# Side-chain choices for a minibinder against a Pseudomonadota dehydrogenase

A proline sits in a loop at one edge of this site, offering a small nonpolar surface among acidic neighbors. The target is a dehydrogenase from Pseudomonadota, possibly a single domain of it, and the rest of the site is mostly helical, with a leucine-rich patch beside a row of glutamates.

Target sequence: MNDQQWFEYHLDQLLESLNKLEALPEFAPEHISETDELFLENFQHLIESMSTHSGDWYAEGQDVINQLVRLYPQHTHLASRDLFWFFGGDCLHFLDDEEIEFYQNMEELRFQAEQQGLHFDYEALKDRFGKTTH

Starting binder sequence: PSLEIKFALHALNKLYKRAKAEYKKKGSDDLEELMSLIAETYDDVANFATSDHDEMRKKLERIEELVDRIGSERLGRKFDRVDKLVIYLINN

The 92-residue binder meets the target with helices 1 and 4. All structures and binding outcomes here are computational estimates, and none has been measured. Each mutant is made from, and compared with, the working design, meaning the best so far. Substitutions are always in the binder.

## The target loop and the edges of the site

The first mutant changes A to Y at position 21, where alanine rests against target P29. The result is a predicted loss. No bound pose can be modelled with confidence, so it is only an inference that tyrosine is too bulky beside the loop.

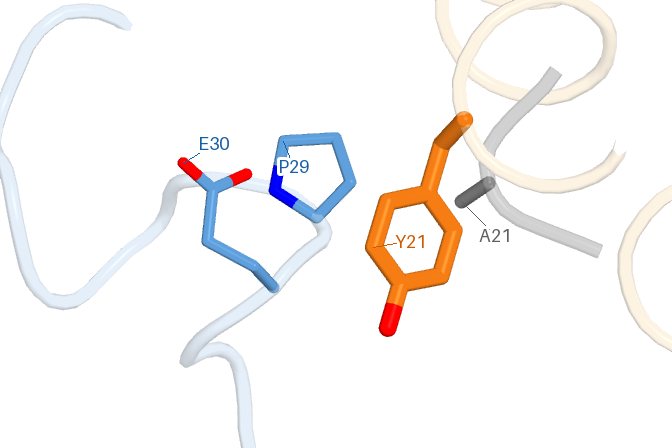
A to Y at position 21 near target P29 and E30, with the old side chain gray, the new one orange and target residues blue. Throughout, dashed lines are the polar contacts of just the one model drawn; the discussion ignores those that don't recur across predictions.

Next, L to M at position 3 comes with K to I at position 6. The leucine lies against target E8, L11 and D12, and the lysine forms a salt bridge with D12. The pair brings a predicted loss, with no reliable pose. Isoleucine cannot keep the charge pairing, which may contribute, but the substitutions cannot be judged separately.

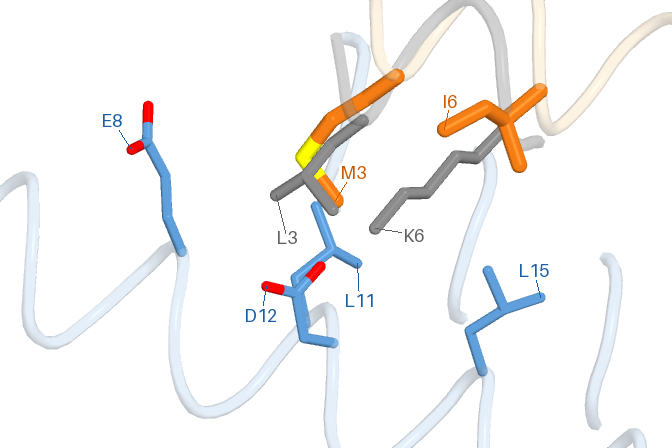
L to M at position 3 and K to I at position 6, with target E8, L11, D12 and L15.

Another mutant combines K to S at position 14, where lysine pairs with target E22, and A to V at position 21, beside target P29. This gives a predicted gain, and both enter the working design. Serine only grazes target Q44, while valine covers target P29 and E30. Modest extra packing on the loop may outweigh the lost salt bridge, though either substitution could be responsible.

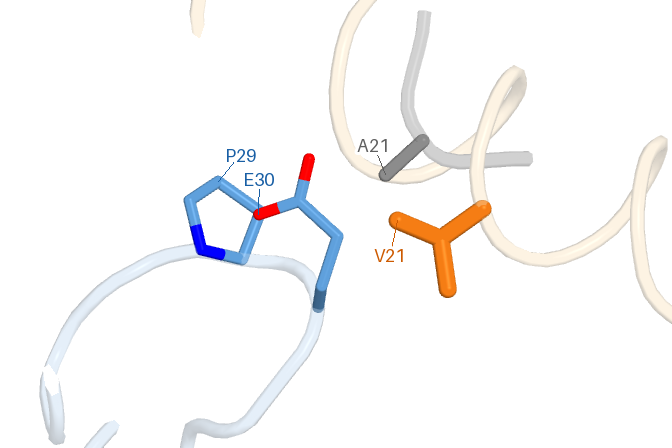
A to V at position 21, with target P29 and E30.

R to K at position 74 replaces an arginine that forms a salt bridge with target E37, touches E34 and hydrogen-bonds to the I32 backbone. Although the charge is kept, the predicted loss is large, and no trustworthy pose emerges. Arginine's longer reach and broad guanidinium group probably supply something that lysine's amine cannot.

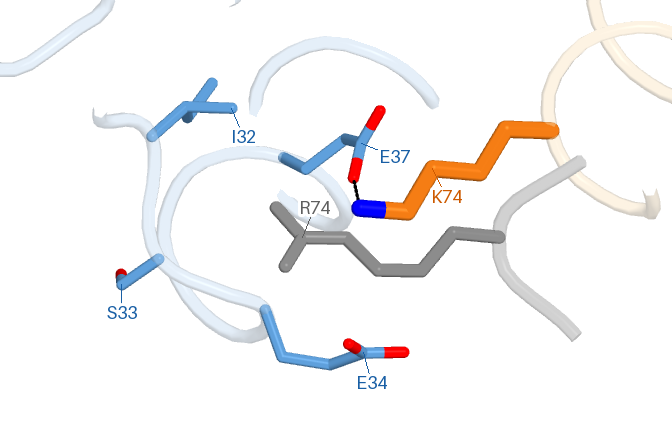
R to K at position 74, with target I32, S33, E34 and E37.

## Helix 1 and the leucine-rich patch

F to V at position 7 shrinks a side chain that contacts target I47, E48 and S51. A large predicted gain follows, and valine joins the working design. It still touches I47 and S51, while binder L3 gains contact with target D12 and binder H10 with target L15. The smaller residue may let helix 1 settle more comfortably, even though binder R74 gives up its backbone hydrogen bond.

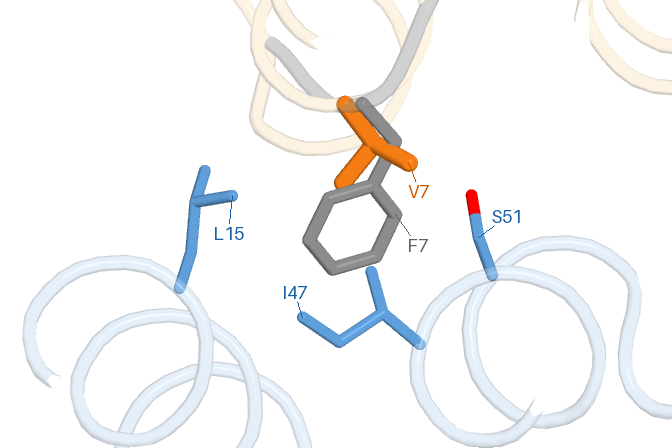
F to V at position 7, with the old binder laid onto the new pose beside target L15, I47 and S51.

L to Y at position 3 alters the residue lying against target E8, L11 and D12. The mutant shows a predicted loss. Tyrosine keeps those neighbors, reaches target L15 and hydrogen-bonds to D12, but binder V7 comes away from target I47 and S51. The ring seems to make its contacts at the expense of the next helical turn.

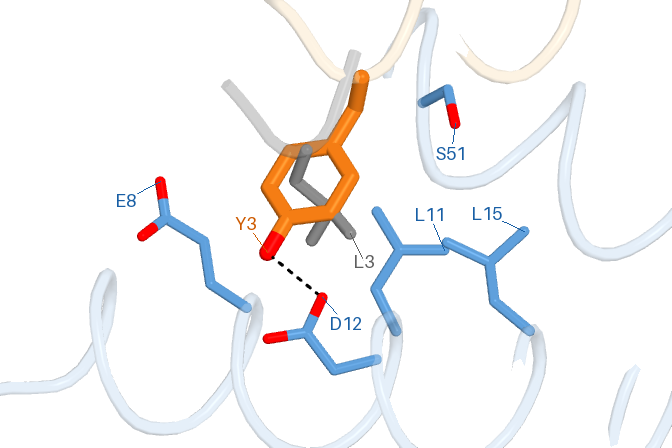
L to Y at position 3, with target E8, L11, D12, L15 and S51.

K to N at position 6 and S to N at position 14 change lightly engaged residues: the lysine brushes target D12 and L15, and the serine target E22 and Q44. Together they produce a predicted loss. Binder N6 skims L15, and binder N14 adds a hydrogen bond to E22. These contacts do not explain the result, although removing positive charge near an acidic surface may matter.

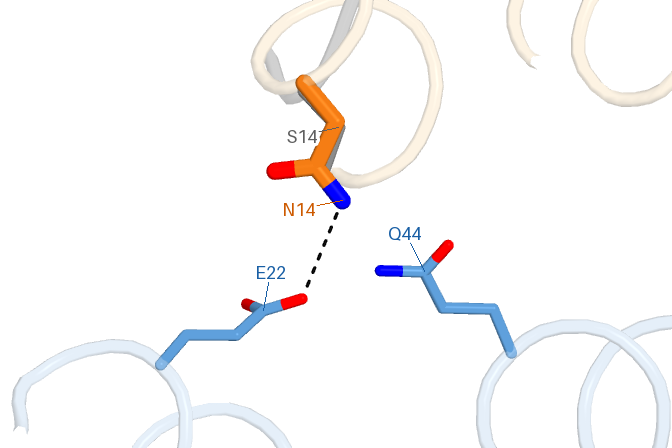
S to N at position 14, with target E22 and Q44.

V to W at position 7 is paired with R to N at position 74. The valine touches target I47 and S51, and the arginine pairs with target E37. The outcome is a large predicted loss. Tryptophan spreads over target L15, L18, Q44, I47 and E48, while asparagine offers E37 a neutral hydrogen bond. Renewed bulk at position 7, the missing salt bridge or both could be the cause.

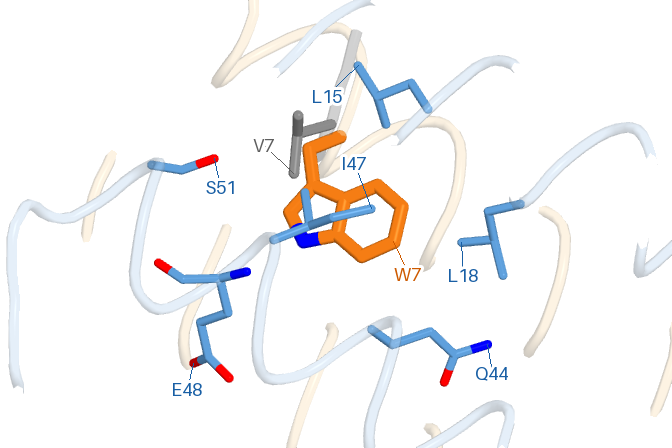
V to W at position 7, with target L15, L18, Q44, I47, E48 and S51.

The next mutant carries H to K at position 10 and S to R at position 14. Histidine sits on target L15 and L18 and hydrogen-bonds to N19 and E22, whereas serine hardly reaches the target. A large predicted loss results. Lysine keeps L15 and N19 but loses L18 and E22, and the new arginine pairs with E22. Histidine's compact mix of packing and hydrogen bonding may be worth more than added charge, though its effect is not isolated.

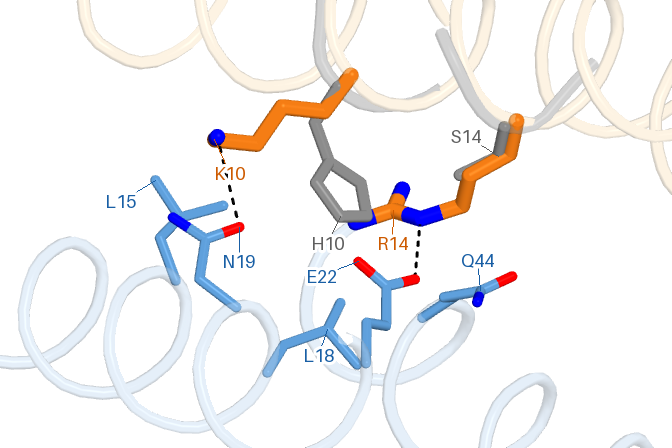
H to K at position 10 and S to R at position 14, with target L15, L18, N19, E22 and Q44.

## Helix 4 and the glutamate row

R to I at position 81 replaces an arginine that lies across target Q44 and E48, with a hydrogen bond to the former and a salt bridge to the latter. This yields a predicted gain and is carried forward. Isoleucine packs against the same residues without the polar bonds, and binder K84 also loses its salt bridge to E48. A compact nonpolar group may suit the carbon stems of these target side chains better than a flexible charged one.

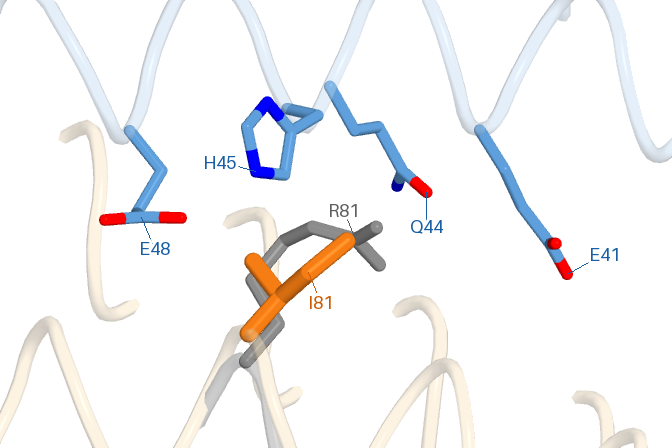
R to I at position 81, with target E41, Q44, H45 and E48.

R to E at position 74 comes with R to L at position 77. Both arginines pair with target E37, and the second also pairs with E41 and touches L38. The combination registers a predicted loss. Glutamate now sits near the like charge of E37, and leucine scarcely reaches E41. Lost attraction and new repulsion are the likely causes.

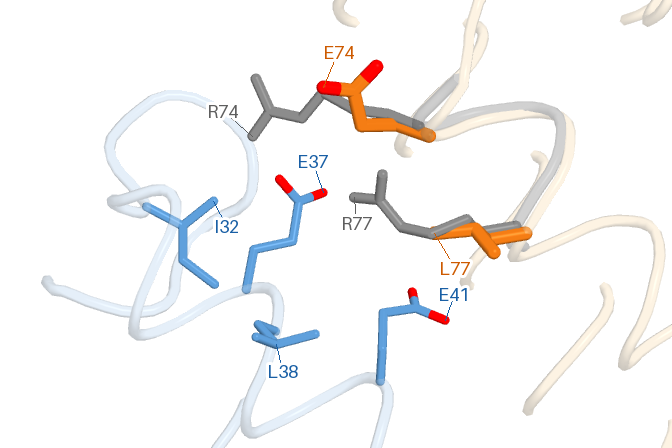
R to E at position 74 and R to L at position 77, with target I32, E37, L38 and E41.

L to D at position 3 and R to Q at position 77 affect separate regions, the leucine's around target E8, L11 and D12 and the arginine's around target E37, L38 and E41. The predicted loss is large, and the binder cannot be placed reliably. Aspartate would bring negative charge to an acidic spot and glutamine cannot form salt bridges, so either may contribute.

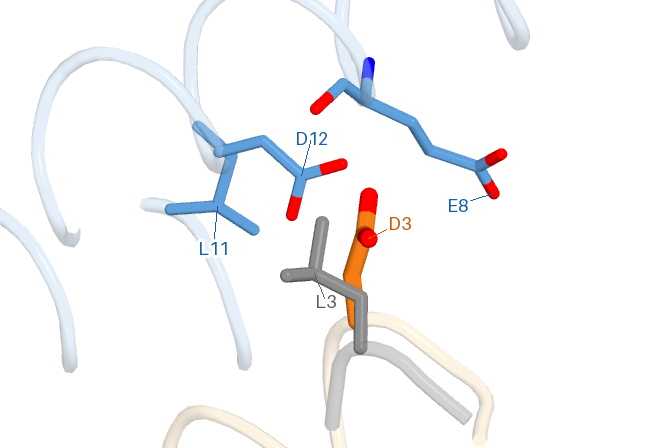
L to D at position 3, with target E8, L11 and D12.

R to F at position 74 and R to Y at position 77 put rings where the arginines engage target E37 and E41. This causes a large predicted loss. Phenylalanine lies against target E34, E37 and E41, while tyrosine touches E41 and hydrogen-bonds to its backbone. Covering these glutamates apparently does not replace matching their charge.

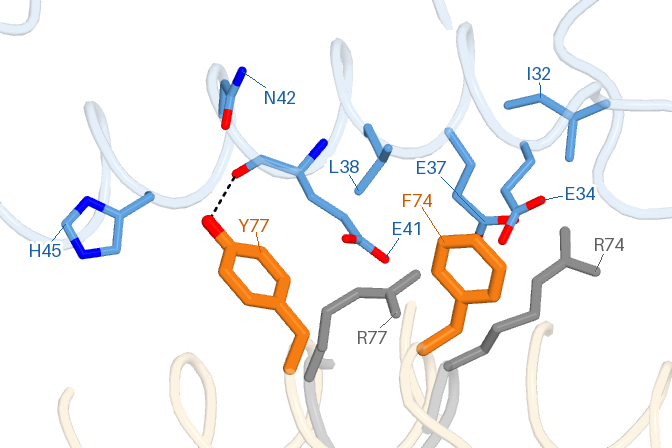
R to F at position 74 and R to Y at position 77, with target residues including E34, E37, L38 and E41.

R to M at position 74 changes only the arginine that rests on target E37 and pairs with its charge. On its own it gives a large predicted loss. Methionine keeps the packing, but binder R77 loses its bridge to E37, binder R18 its bond to the target P29 backbone, and binder V21 its contact with target E30. This suggests that the arginine helps position its neighbors.

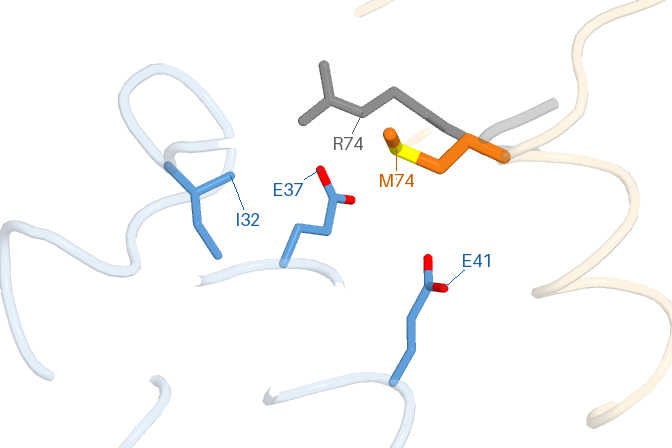
R to M at position 74, with target I32, E37 and E41.

K to H at position 84 swaps a lysine that leans on target E48. Predicted binding is essentially unchanged, and the working design keeps lysine. Histidine retains the contact and adds a hydrogen bond to E48, which may do little more than replace one with water.

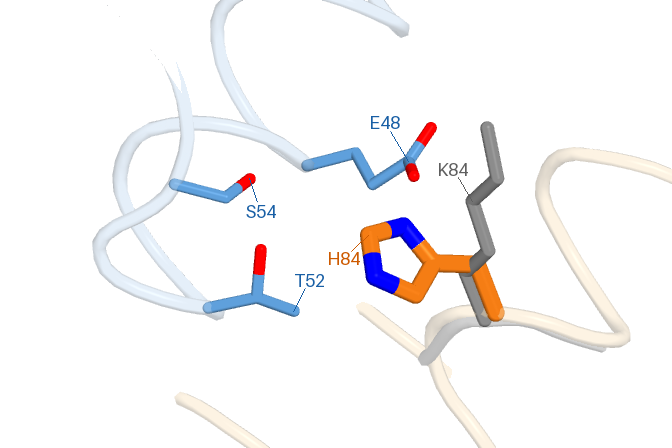
K to H at position 84, with target E48, T52 and S54.

V to K at position 21 accompanies R to E at position 77. The valine covers target P29 and E30, and the arginine bridges target E37 and E41. The mutant incurs a large predicted loss. Lysine makes only glancing contact around the loop, glutamate faces E41, and binder R74 switches from E37 to E41. Repulsion and poorer loop packing are both plausible causes.

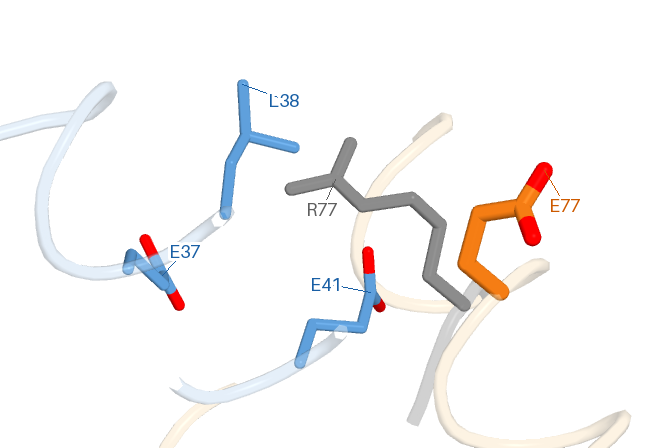
R to E at position 77, with target E37, L38 and E41.

## The whole interface

The best design carries F to V at position 7, K to S at position 14, A to V at position 21 and R to I at position 81. It shows a large predicted gain over the start, and its interface is modelled with confidence.

Final binder sequence: PSLEIKVALHALNSLYKRAKVEYKKKGSDDLEELMSLIAETYDDVANFATSDHDEMRKKLERIEELVDRIGSERLGRKFDIVDKLVIYLINN

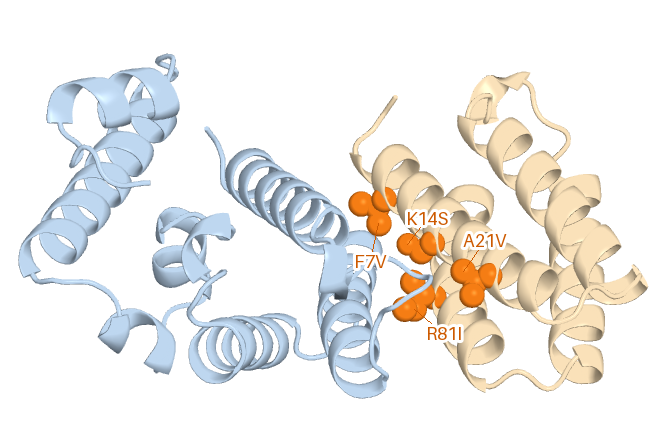
The final complex, with the target pale blue, the binder pale orange and side chains that differ from the start as orange spheres.

The predictions favor a positive cluster facing target E37 and E41, made of binder R18, R74, R77 and K78. The case is clearest for arginine at position 74, where even lysine falls far short. Support for R77 comes only from paired substitutions, and for R18 and K78 only from modelled contacts.

Elsewhere they favor moderately sized nonpolar side chains: leucine at position 3 against target L11, valine at 7 against target I47, and isoleucine at 81 across target Q44 and E48. Paired substitutions also support histidine at position 10, and serine at 14 together with valine at 21. Position 84 accepts lysine or histidine.

The predictions argue against large rings at positions 3, 7 and 21, and against neutral or acidic residues at 74 and 77. They give no reason to add salt bridges indiscriminately: positive charge appears most useful around target E37 and E41, while fit seems to matter more near target E22 and E48.